Substitutions in a nanobody against a bacterial 3-hydroxyacyl-ACP dehydratase

The binder covered a patch of bacterial 3-hydroxyacyl-ACP dehydratase made up of an acidic, glycine-rich turn, a neighbouring stretch of strand and loop, and the end of a helix. Exposed backbone and carboxylates lay there beside a few hydrophobic side chains.

Target sequence: MRLTNGLFIIESIQDTEGGFEAVLRTNPEHPIYKAHFPGSPITPGVCIIQAAGELLEKILNRKLYLKTVKNVKFLSVIIPEEGKKIRYSFSNIAEDENGVKTQVVVSDDSTVYAKISLIFSNERL

Starting nanobody (VHH): EVQLVESGGGLVQTGDSLRLSCAASGSTGNFLPMAWFRQAPGKQRELVARVFSMGSTYYADFAKVRFTISRDTAKQTVYLQMSSLRPEDTAVYYCAVLQNNRRYWGQGTQVTVSS

Folding the sequences together gives this model.
């Protein structure tokens, strides 16, 4: 249920027409917000990418190793709030013997936070 | 165009086993996630299990112990081995394939489990 060392809490993972979607709750009590951004908490971009990888590992039920962040756009900051939900939408998932690639959109009902293209290896690099 | 044909459904008794098969045609690749879903009368379609081309599997909680999904990539066929069947497993079972941002569905096969 916890993700990225407790930064997010997984509420659901569902199959969609184009792939999969995860609904997460933000955790404003996470220590990273006090240590790195006191008074103005902002979710670090590297954590947003790490969460995408951890979600994909749960969806595929196997270990993955990040190989490439091919195309990343951080369009809005994710500010943690009690009860706030965000969605990770995975699409264009392609597997082969070397790894997995996917496109990821991080959003909520009103805001798109990030658009990310990721490539993972099945083997430790 | 992907076409999916399920088979293996039927009427069985509580405690019986049943194996469902789904043959896919028209697919252009061996790296497609395949899945089984089910829909009981008046209920929403729900995931039973999925298998990815590299062999990883996922099961819904109700299926983890009693059901096994597998695939034959050469035949583009996915199987669902169901054991210890119960009346609550009664449903139409659909196979599905995710390809090119689209999910394709079979027509379904009825599984009925009597007391």
């Amino acid at each position: 249920m916890r993700l990225t060392n407790g930064l997010f809490i997984i509420e659901s993972i569902q199959d969609t027409e184009g792939g999969f979607e995860a609904v997460l709750r933000t955790n404003p009590e996470h220590p990273i917000y006090k240590a790195h951004f006191p008074g103005s908490p902002i979710t670090p971009g590297v954590c947003i990418i790490q969460a995408a990888g951890e979600l994909l590992e749960k969806i595929l039920n196997r270990k993955l190793y990040l190989k490439t962040v091919k195309n990343v756009k951080f369009l809005s900051v994710i500010i943690p709030e009690e009860g706030k939900k965000i969605r990770y939408s995975f699409s264009n998932i392609a597997e082969d013997e070397n790894g997995v690639k996917t496109q990821v959109v991080v959003s909520d009902d009103s805001t798109v936070y990030a658009k990310i293209s990721l490539i993972f290896s099945n083997e430790r690099l | 165009e992907v076409q999916l044909v399920e088979s293996g459904g039927g009427l069985v008794q509580t405690g019986d086993s049943l194996r469902l098969s789904c043959a896919a045609s028209g697919s252009t690749g061996n790296f497609l996630p395949m899945a089984w879903f089910r829909q009981a009368p008046g209920k929403q379609r729900e995931l039973v299990a999925r298998v990815f081309s590299m062999g990883s599997t996922y099961y819904a909680d109700f299926a983890k112990v009693r059901f096994t999904i597998s695939r034959d990539t050469a035949k583009q066929t996915v199987y669902l081995q169901m054991s210890s069947l119960r009346p609550e497993d009664t449903a139409v079972y659909y196979c599905a394939v995710l390809q090119n941002n689209r999910r394709y569905w079979g027509q379904g096969t009825q599984v009925t489990v009597s007391s």

Numbering ran sequentially along each chain, not by an antibody scheme. None of these binders was made or assayed, and all structures and outcomes were computed. Each candidate was built on and compared with the incumbent, the best design up to that point.

Candidate 1 carried M54D in CDR2, where the binder's Met54 lay against target Arg62, Asp96 and Glu97. The binder was annotated with a prediction of far worse binding, and it could not be placed reliably on the target. Aspartate probably brought a negative charge too near two carboxylates while giving up methionine's flexible nonpolar surface.

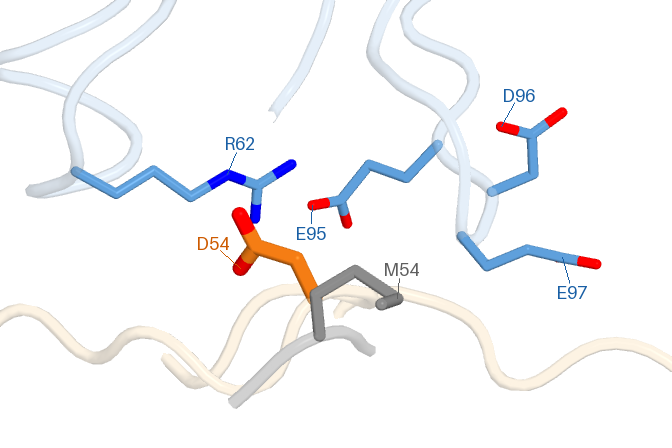
M54D overlaid on the incumbent's pose, with the old side chain gray, the new one orange, and target Arg62, Glu95, Asp96 and Glu97 blue. Here and below, any dashes link polar atoms that lie close in one sampled model; the text goes by what most predictions agree on, which may be fewer bonds.

Candidate 2 carried N101L/R103S in CDR3. Binder Asn101 touched target Gly18 and hydrogen-bonded to the Asn92 backbone. Binder Arg103 lay against target Asp15 and Glu17, formed a salt bridge with Asp15, and hydrogen-bonded to the backbone of Thr16, Gly19 and, through its own main chain, Glu17. The mutant was expected to bind far less avidly than the incumbent. No dependable complex emerged. Both substitutions removed polar groups, and either could have contributed.

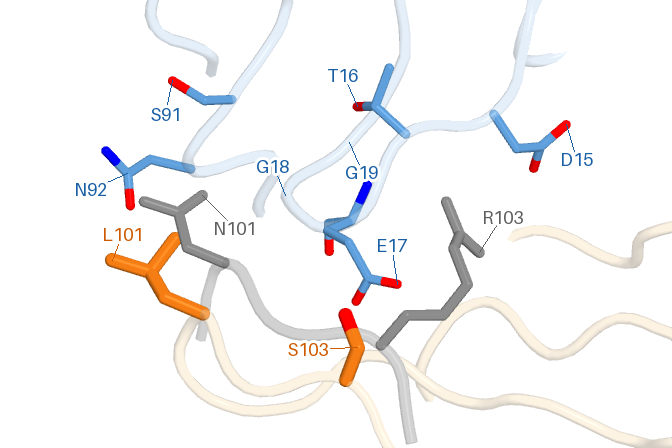
N101L/R103S overlaid on the incumbent's pose, near target Asp15 through Gly19, Ser91 and Asn92.

Candidate 3 carried R103S alone, replacing the binder's link to target Asp15 and the adjoining turn. The model suggested that this left affinity far lower than before, with the binding geometry unresolved. Losing the arginine was enough by itself, presumably because serine had neither its charge nor its reach.

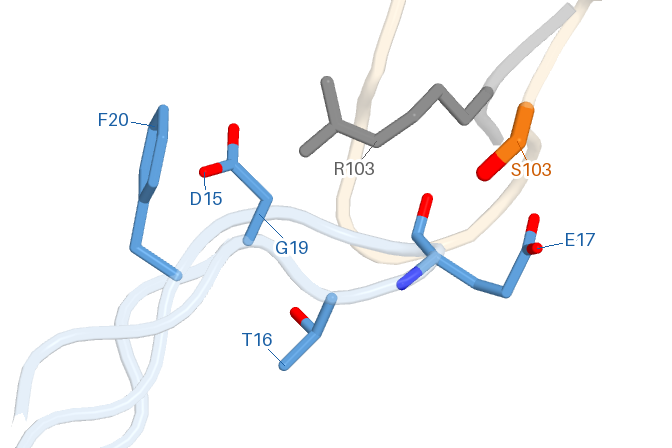
R103S overlaid on the incumbent's pose, near target Asp15, Thr16, Glu17 and Gly19.

Candidate 4 carried F31Y/S56P. The binder's Phe31, in CDR1, had no consistent target contact, while its Ser56, in CDR2, hydrogen-bonded to the target's Leu60 backbone and touched Arg62. The pair was predicted to be detrimental to binding relative to the incumbent, and its contacts remained uncertain. Proline lacks a hydroxyl and restricts the backbone, which may have mattered, but neither substitution was isolated.

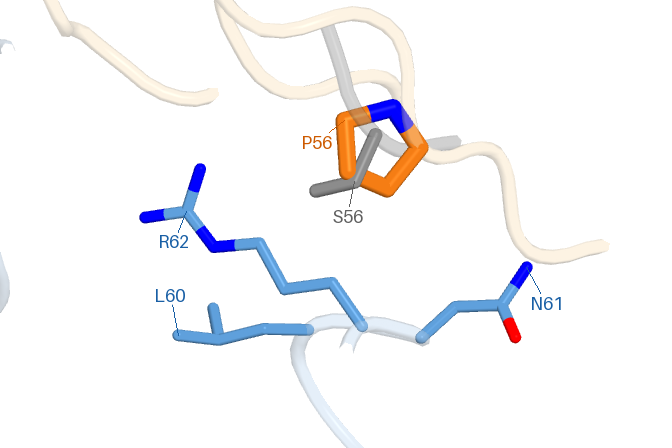
S56P beside target Leu60, Asn61 and Arg62.

Candidate 5 carried R103T, putting a branched hydroxyl side chain where the binder's arginine had paired with target Asp15. The computed annotation was far worse binding, with no trustworthy placement. Like serine, threonine was probably unable to engage both the carboxylate and the turn's backbone.

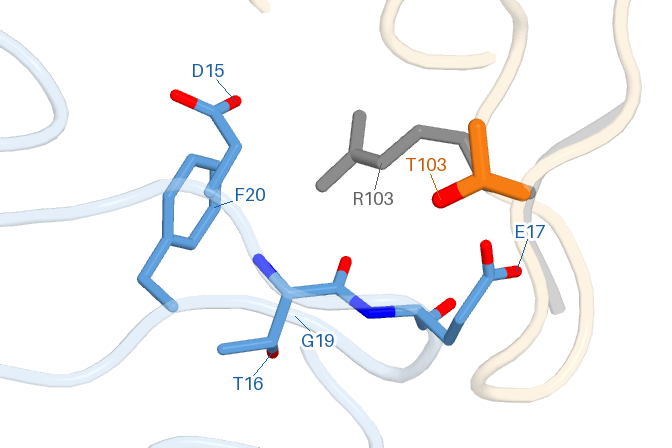
R103T overlaid on the incumbent's pose, near target Asp15, Thr16, Glu17 and Gly19.

Candidate 6 carried F31Y/R103Y, changing the binder's noncontacting Phe31 and its arginine at the target's acidic turn. This mutant was expected to bind much less avidly than the incumbent, and its interface could not be defined. The missing positive charge was a plausible cause, although a contribution from F31Y could not be excluded.

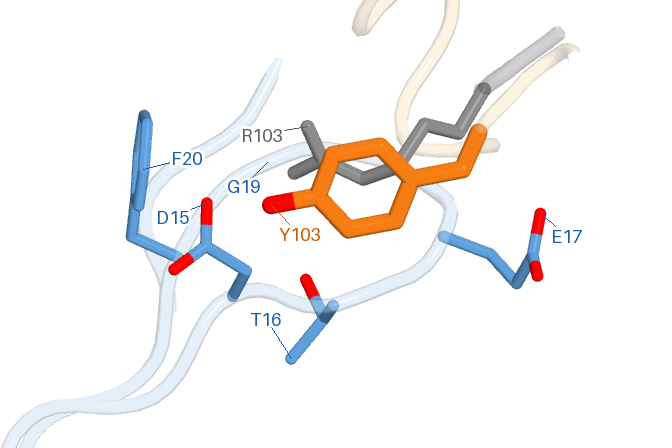
R103Y overlaid on the incumbent's pose, near target Asp15, Glu17 and Phe20.

Candidate 7 carried L98F in CDR3, where binder Leu98 rested on target Gly18 and Gly19. The model suggested that affinity fell far below the incumbent's, and it gave no reliable arrangement of the chains. Glycines let a partner come close to the backbone, so a rigid ring may have been too bulky for the space leucine filled.

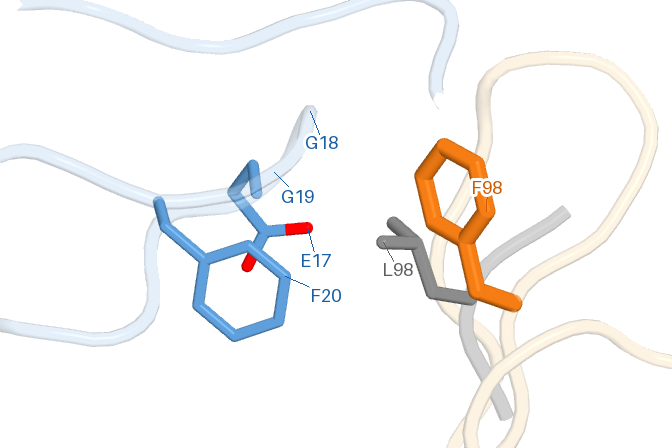
L98F overlaid on the incumbent's pose, near target Glu17, Gly18, Gly19 and Phe20.

Candidate 8 carried S56L/N101Q. Binder Ser56 and Asn101 had hydrogen-bonded to the target backbone at Leu60 and Asn92, respectively. The combination was predicted to be highly detrimental to binding, and no new contacts could be assigned. Leucine had no hydroxyl and glutamine held its amide farther out, so either bond might have been lost.

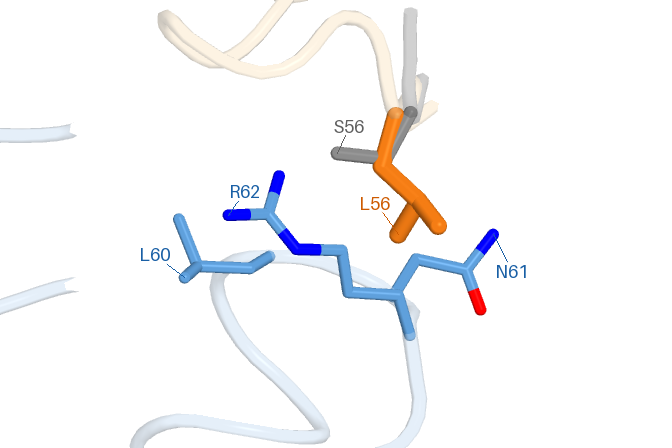
S56L overlaid on the incumbent's pose, near target Leu60, Asn61 and Arg62.

Candidate 9 carried F52L/Y58K in CDR2. Binder Phe52 nestled against target Phe20, Ile59 and Leu60, whereas binder Tyr58 only grazed Ile59. The candidate was annotated as binding far worse in the model, with its position on the target in doubt. Leucine may have covered the hydrophobic patch less fully, but its effect could not be separated from lysine's.

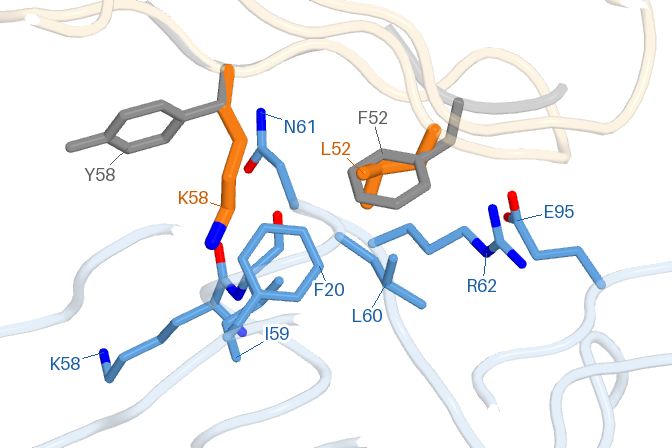
F52L/Y58K overlaid on the incumbent's pose, near target Phe20, Lys58, Ile59 and Leu60.

Candidate 10 carried M54K/R103Y, replacing the binder's methionine beside target Arg62, Asp96 and Glu97 and its arginine at target Asp15. The mutant was expected to bind far less avidly than the incumbent and had no well-defined binding mode. Removing the arginine could have explained this alone, so little was learned about the lysine.

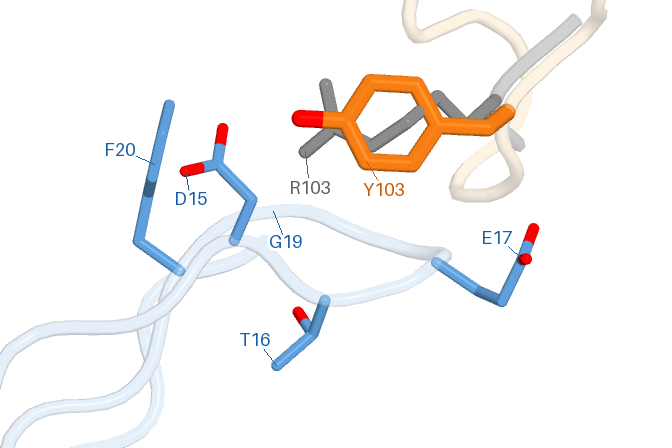
R103Y from M54K/R103Y overlaid on the incumbent's pose, near target Asp15, Thr16 and Glu17.

Candidate 11 carried Y58N, at the binder tyrosine that only brushed target Ile59. The model suggested that this left affinity higher than before. Binder Asn58 hydrogen-bonded to the target's Ile59 backbone, and elsewhere binder Asn101 gained close contact with target Asn92. A short amide probably suited the exposed backbone at the helix end better than a large ring. The Y58N design became the incumbent.

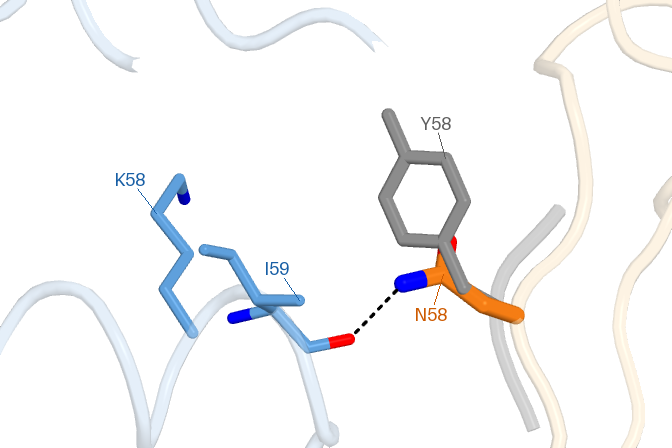
Y58N beside target Lys58 and Ile59.

Candidate 12 added N30G in CDR1, where binder Asn30 had no persistent target contact. Relative to the new incumbent, it was predicted to be strongly detrimental to binding, and the complex was unresolved. The contacts did not explain this result, though glycine might have altered the loop's preferred shape in this sequence context.

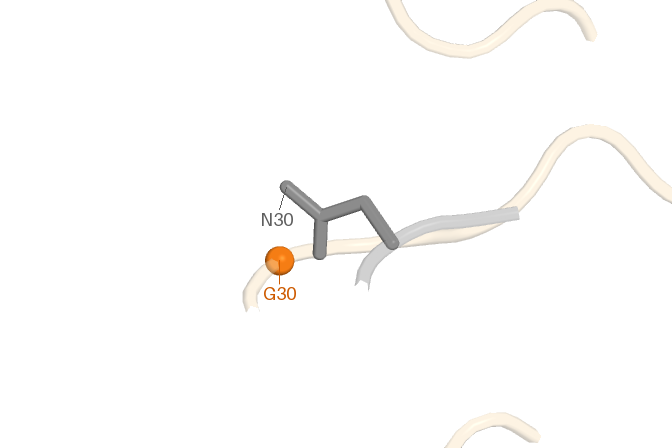
N30G overlaid on the incumbent's pose, with no target residue near enough to draw.

Candidate 13 carried F52Y/N101Y. In the incumbent, binder Phe52 touched target Phe20 and Leu60, while binder Asn101 lay against target Asn92 and bonded to its backbone. The computed annotation was much worse binding, without a credible placement. A hydroxyl in the hydrophobic patch or a ring in place of the small amide could each have been responsible.

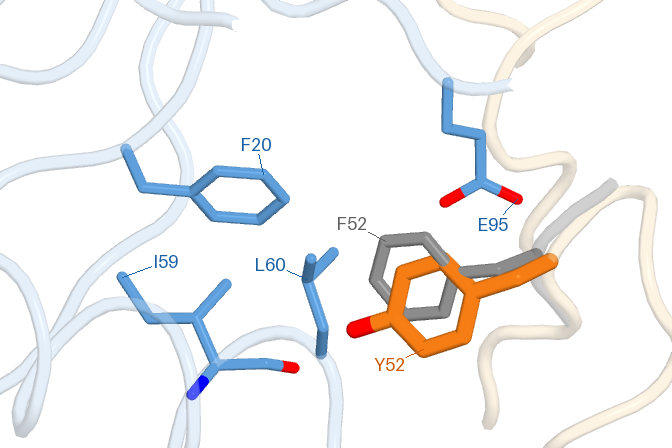
F52Y overlaid on the incumbent's pose, near target Phe20, Ile59, Leu60 and Glu95.

Candidate 14 carried N101Y alone, at the binder's contact with target Asn92. The mutant was expected to bind far less avidly than the incumbent, and its contacts could not be established. Tyrosine probably could not reproduce asparagine's short-range backbone bond. Because this substitution sufficed for a large predicted loss, the effect of F52Y remained unknown.

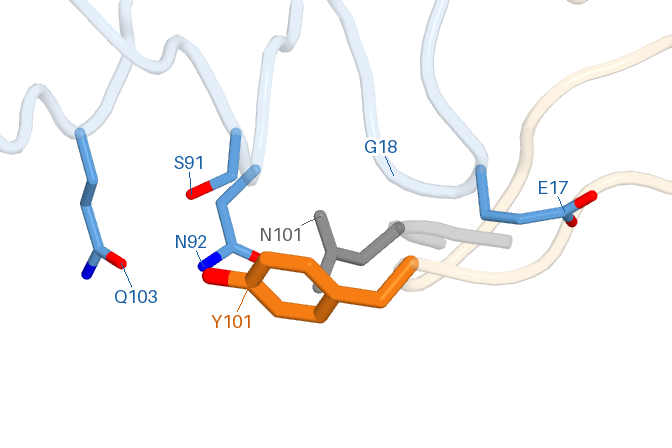
N101Y overlaid on the incumbent's pose, near target Glu17, Gly18, Ser91 and Asn92.

Candidate 15 carried R50E/T57I in CDR2. Binder Arg50 formed a salt bridge with target Asp15 and leaned on Phe20, and the backbone of binder Thr57 hydrogen-bonded to target Asn61. The model put affinity far lower than before and offered no dependable interface. Charge reversal beside the aspartate seemed the likelier cause, since isoleucine could in principle keep a backbone bond, but neither change was tried alone.

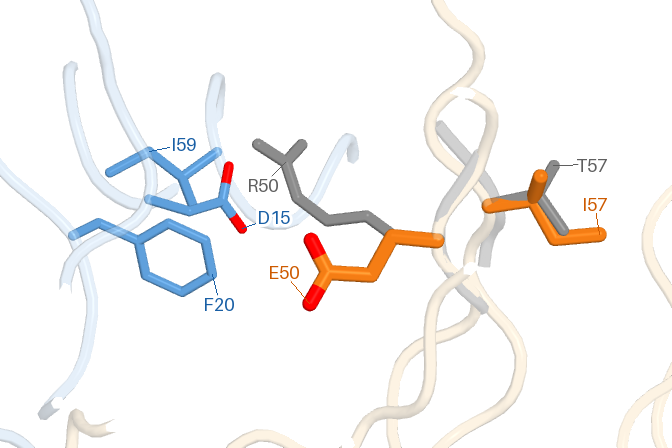
R50E/T57I overlaid on the incumbent's pose, near target Asp15, Phe20 and Ile59.

Candidate 16 carried F52V/L98H. Binder Phe52 had covered target Phe20 and Leu60, and binder Leu98 had covered target Gly18 and Gly19. The pair was predicted to be very detrimental to binding, and the binder's orientation was uncertain. Valine may have left a gap, and histidine's polar ring may have fitted poorly against the glycines.

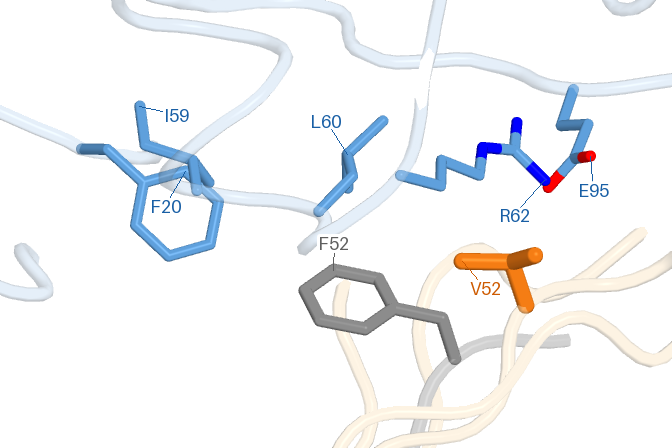
F52V beside target Phe20, Ile59, Leu60, Arg62 and Glu95.

Candidate 17 carried S53A/R103K. Binder Ser53, in CDR2, hydrogen-bonded to target Glu95, while binder Arg103 held target Asp15 and the turn. The annotation was a prediction of far worse binding, with no firm geometry. Alanine lacked the hydroxyl, and lysine kept the charge without arginine's spread of hydrogen-bond donors; either loss could have mattered.

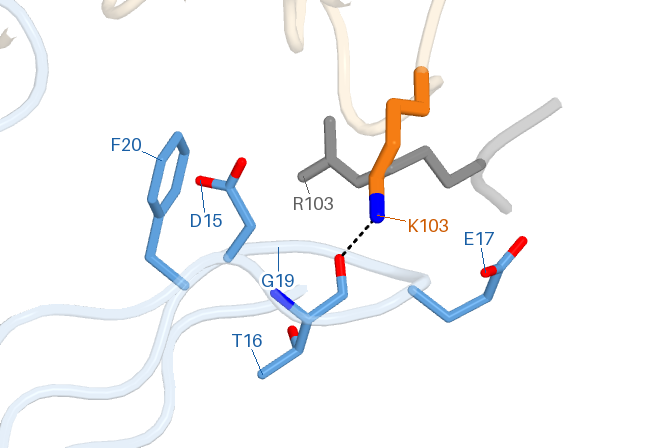
R103K beside target Asp15, Thr16, Glu17, Gly19 and Phe20.

Candidate 18 carried R50K, at the binder arginine that met target Asp15 and Phe20. The mutant was expected to bind much less avidly than the incumbent and could not be positioned reliably. Charge alone appeared insufficient, perhaps because arginine's length and flat guanidinium group let it engage the carboxylate and the ring together.

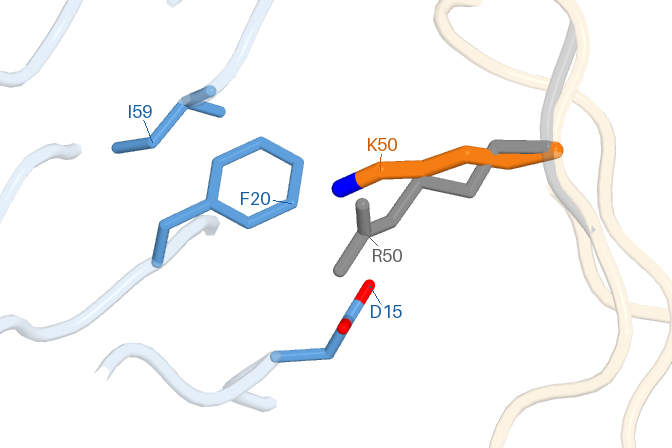
R50K overlaid on the incumbent's pose, near target Asp15, Phe20 and Ile59.

Candidate 19 carried N30G/P33L in CDR1. Binder Asn30 had no lasting target contact, and binder Pro33 only skimmed target Phe20. Relative to the incumbent, the pair was predicted to be highly beneficial for binding. Binder Leu33 settled against target Phe20, binder Gly30 made no regular contact, and the backbone of binder Arg103 gained a hydrogen bond to target Glu17. Comparison with N30G alone credited the reversal to P33L, probably through added hydrophobic contact or release of proline's backbone constraint. Whether the glycine helped once leucine was present remained unknown. Both substitutions were kept.

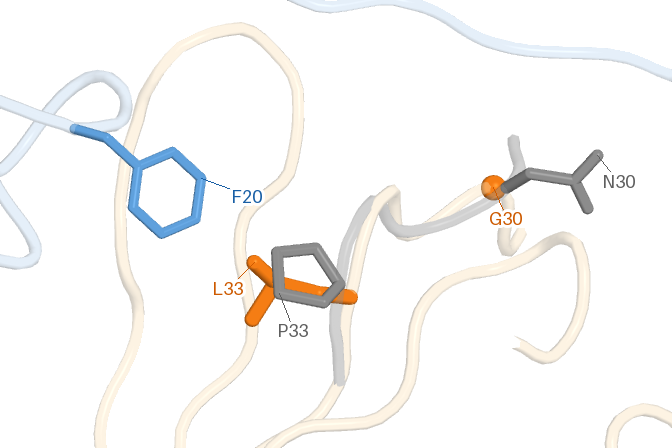
N30G/P33L shown with target Phe20.

The best design overall was therefore N30G/P33L/Y58N, which had a confidently modelled interface and was predicted to bind far better than the starting nanobody.

Final sequence: EVQLVESGGGLVQTGDSLRLSCAASGSTGGFLLMAWFRQAPGKQRELVARVFSMGSTNYADFAKVRFTISRDTAKQTVYLQMSSLRPEDTAVYYCAVLQNNRRYWGQGTQVTVSS

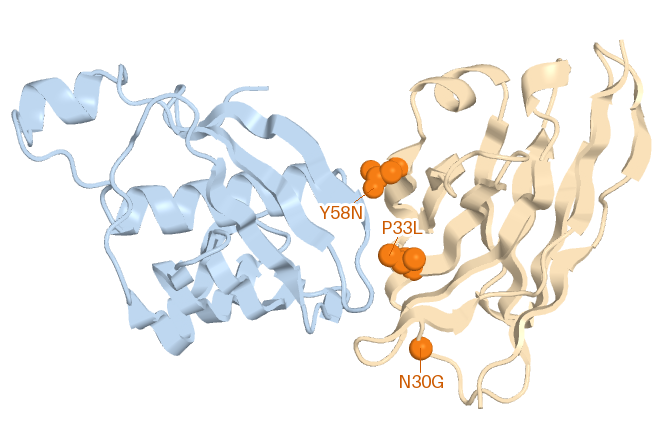
The whole final complex, with the target pale blue, the binder pale orange and the N30G/P33L/Y58N substitutions as orange spheres.

Taken together, the predictions favored arginines at binder positions 50 and 103, both paired with target Asp15, with the latter also bonding to the turn's backbone. They favored nonpolar cover for target Phe20 from binder Leu33 and Phe52, the phenylalanine extending to target Ile59 and Leu60. They also favored keeping binder Leu98 against target Gly18 and binder Met54 beside target Arg62 and Glu95 through Glu97. Binder Phe37 touched target Asp15, and binder Leu32 met target Ile93 and Glu95 in the final complex, but neither position was varied.

Around this core, the preferred designs carried small polar side chains: binder Ser53 for target Glu95, and binder Ser56 and Asn101 for the target backbone at Leu60 and Asn92. Binder Thr57 reached target Asn61 through its main chain. Asparagine was favored over tyrosine at binder position 58, although its hydrogen bond was not among the final contacts.

The clearest things the predictions argued against in the binder were short neutral residues at 103, lysine at 50, aspartate at 54, aromatic rings at 98 or 101, and glycine at 30 while proline remained at 33. Substitutions at 31, 52, 53, 56 and 57 were tried only in pairs, so the evidence against them was weaker.